Changes to a nanobody against an NADPH-dependent FMN reductase-like protein

A helix aspartate, negatively charged and bordered by alanines, a leucine and a glutamine, is the most distinctive feature of this site. The target is the NADPH-dependent FMN reductase-like domain-containing protein from Oscillospiraceae, possibly one domain of a longer chain. The binder is a nanobody of 123 residues. All poses and rankings below came from computation, not from the bench, so whether any of these designs binds is unknown.

Target sequence: MGKNVLILLGSPRKEGNSHLLAKAFAEGAESAGHTVTYFDAGKGGIAGCMACGGCWKTGAPCVQKDRMQEAYPLLEQADVLVITSPLYFFDLNAQVRAVLDRFYPYGRQERTSSLHIQESVLLMTAAGVPYKFDGARATYELMVEYMKWTDRGMILADGVWDKGDIKTTGFLDQAKALGAAL

Starting nanobody sequence: QVQLQESGGGLVQAGGSLRVSCAASGRKLSAFIVAWFRQAPGKEREFLAAMGDSGEPAYGDSVRGRFTISRDYAKNSVDLQLDGLRPEDTAVYYCAALELNSSESSSNPKLYWGQGTQVTVSS

The predicted pose of the binder on its target:
């Protein structure tokens, strides 16, 4: 049965290493008959949660009028959430983090039934040594536990400095295999 | 650790068939996503097919309808049936196994590769 896969693209760099990783994952997922949709968090224009409480008072997920409003319908149609980000200053980059920050309405019981996401994937790239991912990994694992998602895997691609470096690694093949197995 | 060994390659005429096999030792392949790739000289490695823990197959566009992946749990192998072969299918065929995440926090999953088996299709 085909699943609706939503890929959050955190990187502001088109054709950067994390975008290539996400595309490889998508190729695998599509080969398995799944439908892939992208949301480009890297464009920016999404603020963090303001703790205003407006999501309690309306029928909408959030009252802030920004690009996150485009994301909410995609999130509510998704079966699989793929979080894709470069490692910027020890964590998920600010752009994708802002999208995740705006999941707050879904943490409330009255709105949890609007999400059908059951499975998650983390795709990240970094220059440097693998220990730099520890923070982002912990953040992702806590979200998975809280949201009760099934983690389908993490690809934490170290050692990719310049645009396209990932092409000479095995990480794209890993992503294709992982996507194909959804 | 798992060790993979491909077999079944060879020379075949266009339109013919071959069956390549990926046998594993050290671990059961049921713990892995198993994928087949190929690489012709001077070309990038190409994804062909995969079979995950659910047993549902996936195929790359260039081979869909011609190639069939199957798993044999008793032989601890994953096979790829190559039908309707064309000269452009000539390549080294590689088996790869990606370990599925366990309940434990894990480092990066890794593909374990076989050594490859040559398939040559004459015109």

Residues were numbered sequentially along each chain, not by an antibody scheme. The aspartate was the target's D173. In the starting model the binder's R45 formed a salt bridge with it, while the binder's F37, L111 and W113 packed around it. Further along the target, I33 in CDR1 and L98 in CDR3 lay on A177 and L178, with I33 also reaching A181. A58 in CDR2 sat among the target's S31, A32 and A180. At the other edge, N108 and P109 in CDR3 met the target strand at L156 and M154. The starting design was the first incumbent.

1. The first mutant carried one change, L98I, in CDR3. It ranked lower than the incumbent, which stayed in place. L98 had packed on the target's A177 and L178; I98 packed on Q174 instead, and A58 lost its contact with S31. Isoleucine is as greasy as leucine and the same size, but branches nearer the backbone. That difference in shape probably cost the fit against A177 and L178.

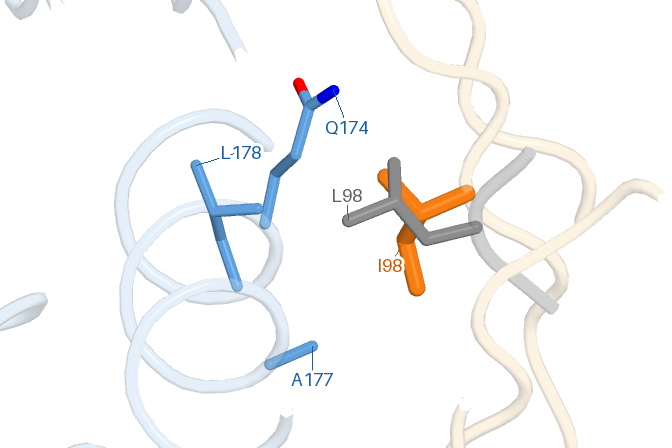
Close-up of L98I with the target's Q174, A177 and L178; the old side chain is gray, the new one orange and the target's residues blue. The close-ups each come from a single predicted structure, whose polar contacts are dashed; only those that persist from model to model count as bonds in the text.

2. The second mutant combined S105N and L111N, both in CDR3. Computed binding went down sharply, and neither change was kept. S105 had only grazed the target's R137, whereas L111 had packed on D173 and Q174. With both asparagines in place, the model no longer settled on a reliable placement. Swapping a greasy side chain for a polar one at 111 may have removed useful packing, but the pair was not separated, so the blame could not be assigned.

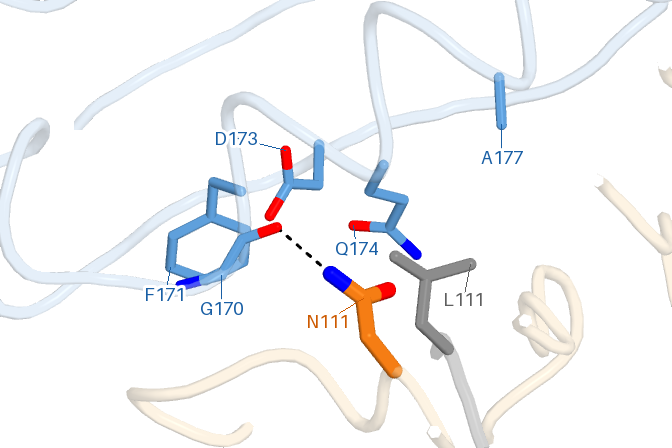
Close-up of L111N with the target's G170, F171, D173, Q174 and A177.

3. Y59S, in CDR2, removed a large aromatic side chain. The mutant ranked level with the incumbent, and the starting design was retained. Y59 had joined the target's S31 through a hydrogen bond between the two backbones, and S59 made the same bond. Since that contact does not depend on the side chain, the loss of the ring plausibly mattered little.

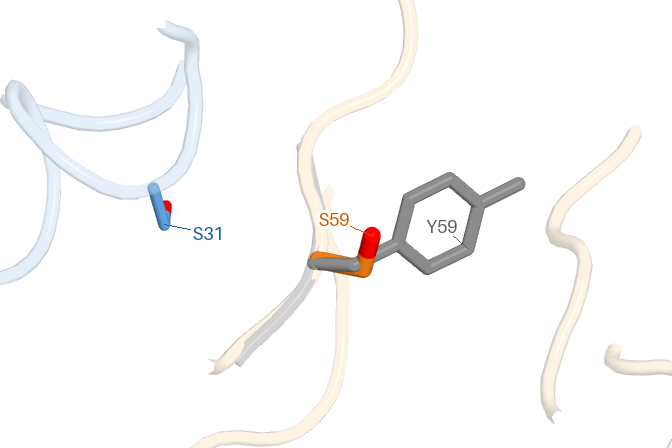
Close-up of Y59S with the target's S31.

4. L98P and S107A were made together in CDR3. This mutant ranked far lower, and the incumbent remained unchanged. L98 had packed on the target's A177 and L178, while S107 had made only slight contact with R137. Neither new residue had a dependable position in the model. Proline restricts the backbone and is smaller than leucine, so it may have disturbed the loop, though the result belongs to the pair.

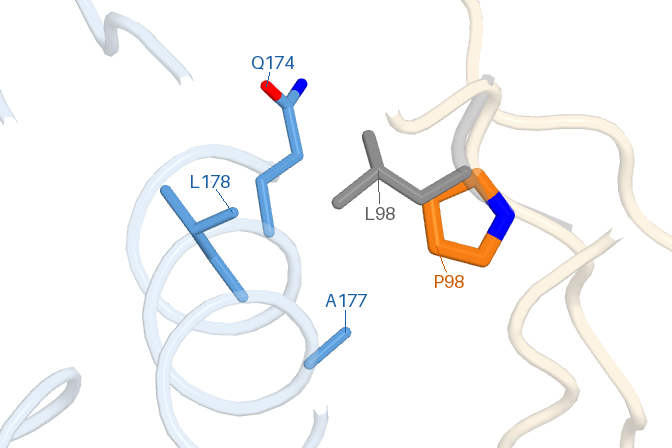
Close-up of L98P with the target's Q174, A177 and L178.

5. L98I returned, this time alongside L111I. Computed binding stayed about where it was, and neither change was carried forward. I98 kept the contact with the target's A177 but not the one with L178; I111 kept Q174 but not D173. Both positions remained greasy, which may be why the ranking held despite the thinner packing. The contacts do not show why this pair held level when L98I alone had ranked lower.

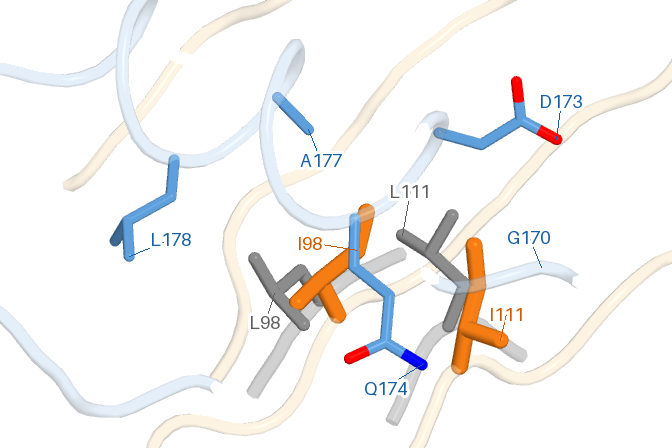
Close-up of L98I and L111I with the target's G170, D173, Q174, A177 and L178.

6. N108R placed a long, positively charged side chain near the end of CDR3. It made no clear difference to the ranking, and N108 stayed. The asparagine side chain had hydrogen-bonded to the backbone of the target's L156 and packed on that residue. R108 still packed on L156 but gave up the hydrogen bond, gaining a salt bridge with the target's D158. The likeliest reading is an even trade of one polar contact for another.

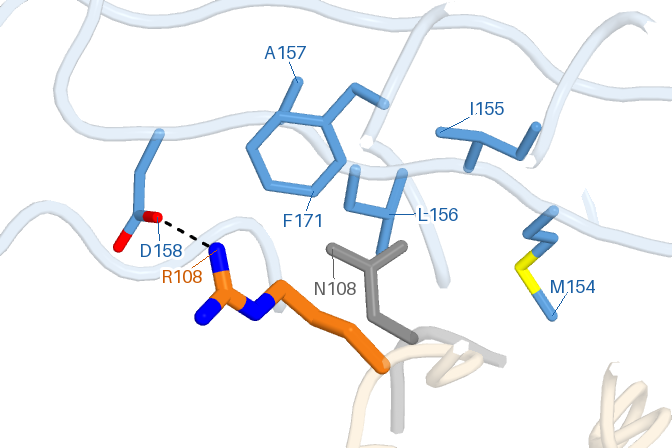
Close-up of N108R with the target's M154, I155, L156, A157, D158 and F171.

7. N108S tried a smaller polar residue at the same position. This mutant ranked higher and became the incumbent, so S108 was carried forward. The serine side chain kept both the hydrogen bond to the backbone of the target's L156 and the packing on it. Next door, P109 gained a hydrogen bond from its own backbone to the target's Q174 and lost its packing on M154. A shorter side chain that still hydrogen-bonds probably suited this strand edge better.

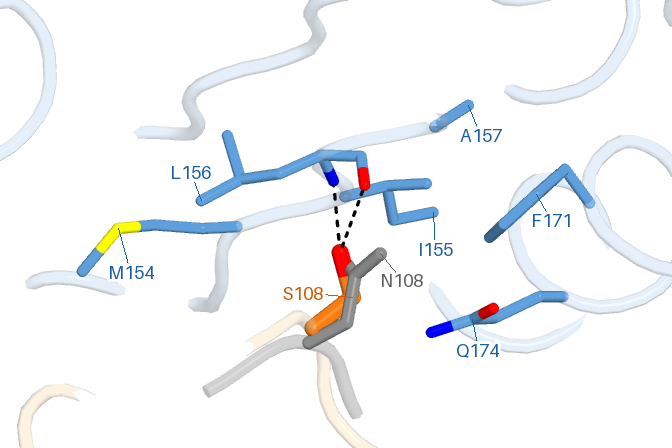
Close-up of N108S with the target's M154, I155, L156, A157, F171 and Q174.

8. Two changes were added to the S108 design: G52S in CDR2 and P109A in CDR3. Computed binding went up again, and the incumbent now carried S52, S108 and A109. G52 had scarcely met the target's A181, while S52 packed on it. A109 lost the backbone hydrogen bond to Q174 and kept only light contact with M154 and Q174. The new packing by S52 may have helped, but the two changes were never tested apart, so neither can claim the gain.

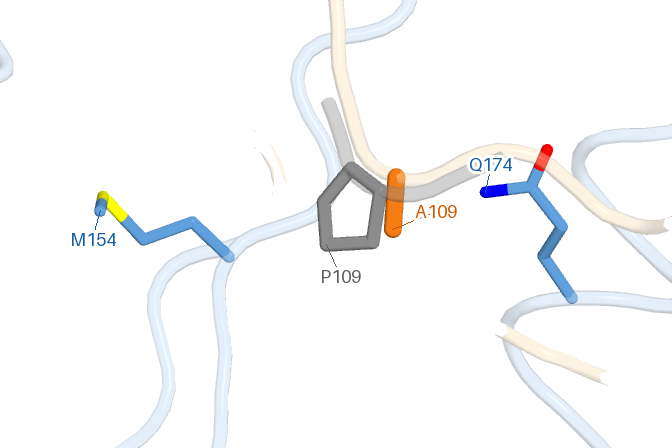
Close-up of P109A with the target's M154 and Q174.

9. A58W put the largest natural side chain at a CDR2 position held by one of the smallest. The mutant fell far below the incumbent, and A58 was kept. That alanine had packed on the target's A32 and A180. With tryptophan there, the model offered no trustworthy placement. The simplest inference is one of size: the ring system was probably too bulky for the space beside those two alanines.

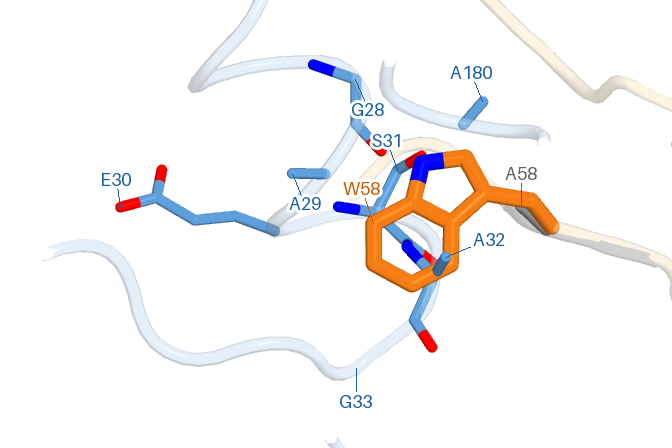
Close-up of A58W, with the variant laid onto the earlier design's pose, and the target's G28, A29, E30, S31, A32, G33 and A180.

10. A35R, in CDR1, replaced a small neutral residue with a long charged one. Computed binding dropped steeply, and the change was discarded. A35 had made only a light contact with the target's A177, yet the arginine version lost any convincing pose. A long, charged side chain was probably a poor match for a tight, greasy neighborhood, even with acidic D173 on the same target helix.

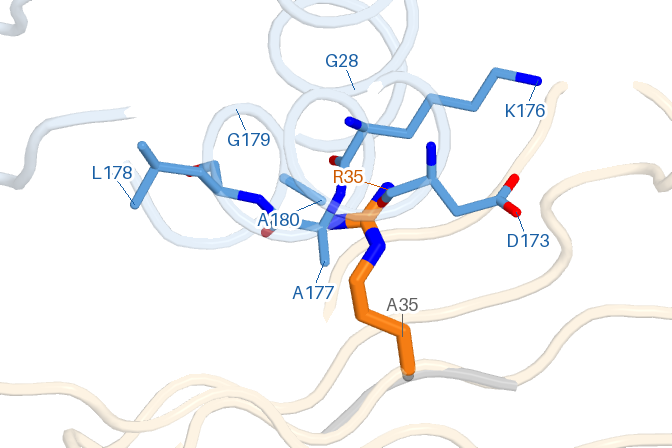
Close-up of A35R, with the variant laid onto the earlier design's pose, and the target's G28, D173, K176, A177, L178, G179 and A180.

11. A58I returned to the CDR2 alanine with a medium-sized greasy residue. It too ranked far lower, leaving A58 in the incumbent. The packing of A58 on the target's A32 and A180 was not replaced by any reliably modelled contact from I58. Because isoleucine is greasy like alanine but larger, bulk seems a likelier problem here than polarity.

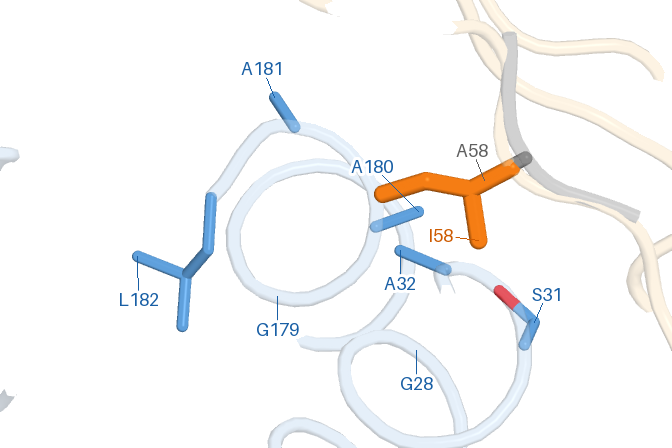
Close-up of A58I, with the variant laid onto the earlier design's pose, and the target's G28, S31, A32, G179, A180, A181 and L182.

12. I33L, in CDR1, exchanged one greasy residue for another of equal size. The mutant nonetheless ranked far below the incumbent, and I33 stayed. I33 had packed on the target's A177, L178 and A181, three contacts at the center of the greasy patch. L33 had no settled position there. Only the branching differs between the two side chains, so shape may matter at this spot, but the contacts do not explain so large a drop.

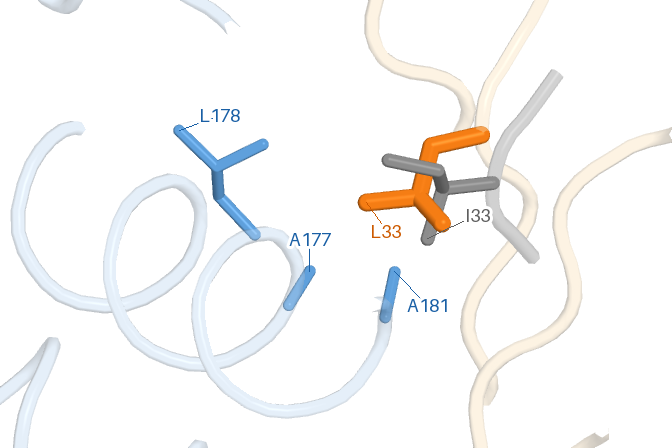
Close-up of I33L with the target's A177, L178 and A181.

13. S107T and L111T were made together in CDR3. Computed binding went down a long way, and both changes were dropped. T107 grazed the target's L156 much as S107 had. T111 still packed on Q174 and added a hydrogen bond with it, but the packing on D173 was gone. A smaller, more polar side chain at 111 may have given up more greasy contact than the hydrogen bond returned, although the two changes were not tested separately.

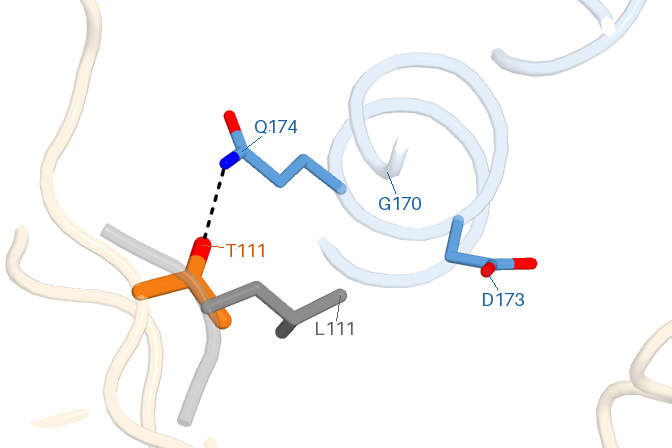
Close-up of L111T with the target's G170, D173 and Q174.

14. D53S took a negative charge out of CDR2. The ranking barely moved, and D53 was retained. The aspartate had only skimmed the target's R152, and S53 made no lasting contact with the target. Opposite charges might have been expected to attract, but so slight a contact probably contributed little to predicted binding.

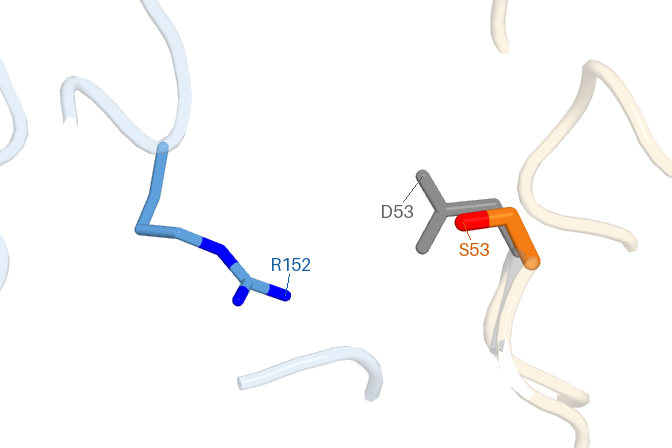
Close-up of D53S with the target's R152.

15. A58Q tested a longer, polar side chain at the CDR2 alanine. Once more the mutant ranked far lower, and the incumbent was unchanged. A58 had rested on the target's A32 and A180; Q58 could not be placed there with any confidence. Tryptophan, isoleucine and glutamine differ in chemistry but are all larger than alanine, which again points to limited room.

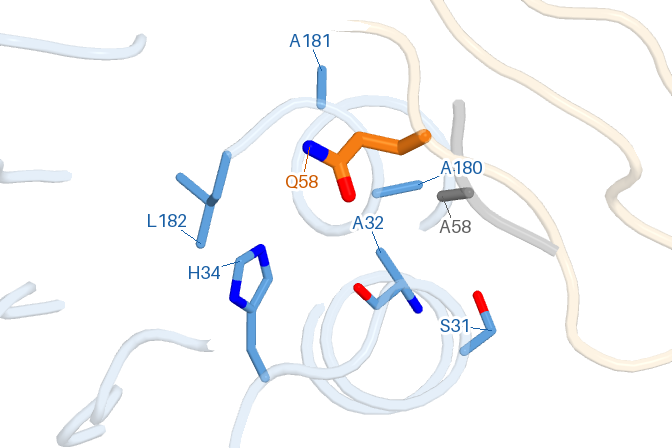
Close-up of A58Q with the target's S31, A32, H34, A180, A181 and L182.

16. I33L was tried again, now with S105N in CDR3. The pair ranked far below the incumbent, and neither change was kept. The packing of I33 on the target's A177, L178 and A181 had no reliable successor, and neither did the faint contact between S105 and R137. I33L had already done as badly by itself, so this mutant says little about S105N.

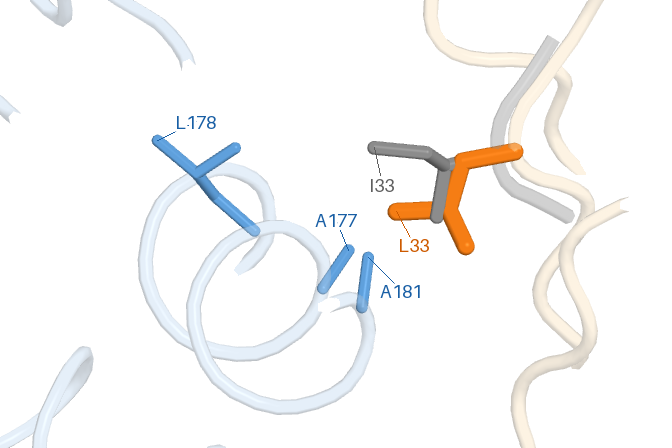
Close-up of I33L with the target's A177, L178 and A181.

17. L111M kept a greasy side chain in CDR3 but made it unbranched and more flexible. Computed binding went up strongly, and M111 joined the incumbent. M111 packed on the target's D173 and Q174, the same two residues L111 had touched. The contact list therefore does not account for the size of the gain; a closer fit by the flexible side chain is one possibility.

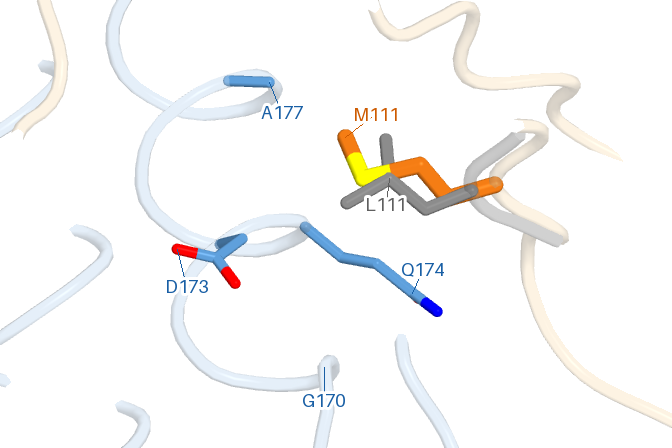
Close-up of L111M with the target's G170, D173, Q174 and A177.

The mutant from trial 17 was the best overall, ranking far above the starting design. It carried G52S, N108S, P109A and L111M.

Final nanobody sequence: QVQLQESGGGLVQAGGSLRVSCAASGRKLSAFIVAWFRQAPGKEREFLAAMSDSGEPAYGDSVRGRFTISRDYAKNSVDLQLDGLRPEDTAVYYCAALELNSSESSSSAKMYWGQGTQVTVSS

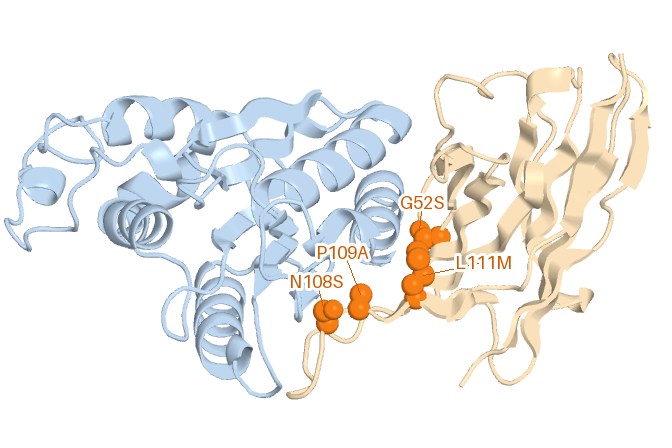
The whole final complex, with the target pale blue, the binder pale orange and the side chains that differ from the start shown as orange spheres.

In the final model, the predictions favor a binder that lays a greasy surface along the target's helix and places small polar contacts at its edges. Position 33 carries the center, on A177, L178 and A181, and favored isoleucine; leucine failed there both times. Position 98 favors leucine, though isoleucine was tolerated alongside L111I. Position 58 wants alanine beside A32 and A180, and every larger residue tried there ranked far lower. Position 35 also seems to need something small and uncharged.

Around D173, the binder's R45 supplies the matching charge, while F37, W113 and M111 supply packing. Position 111 favors a long greasy side chain, methionine above leucine; the polar replacements coincided with large drops, but always with a second change present. At L156, a short side chain that can hydrogen-bond, as S108 does, was favored over asparagine, and arginine brought no gain over asparagine. Serine at 52 and alanine at 109 are worth keeping together, since their separate effects are unknown. Positions 59 and 53 tolerated serine, so they look like freer places to vary. What the predictions advise against is bulk at 58, charge at 35 and any assumption that similar greasy residues are interchangeable.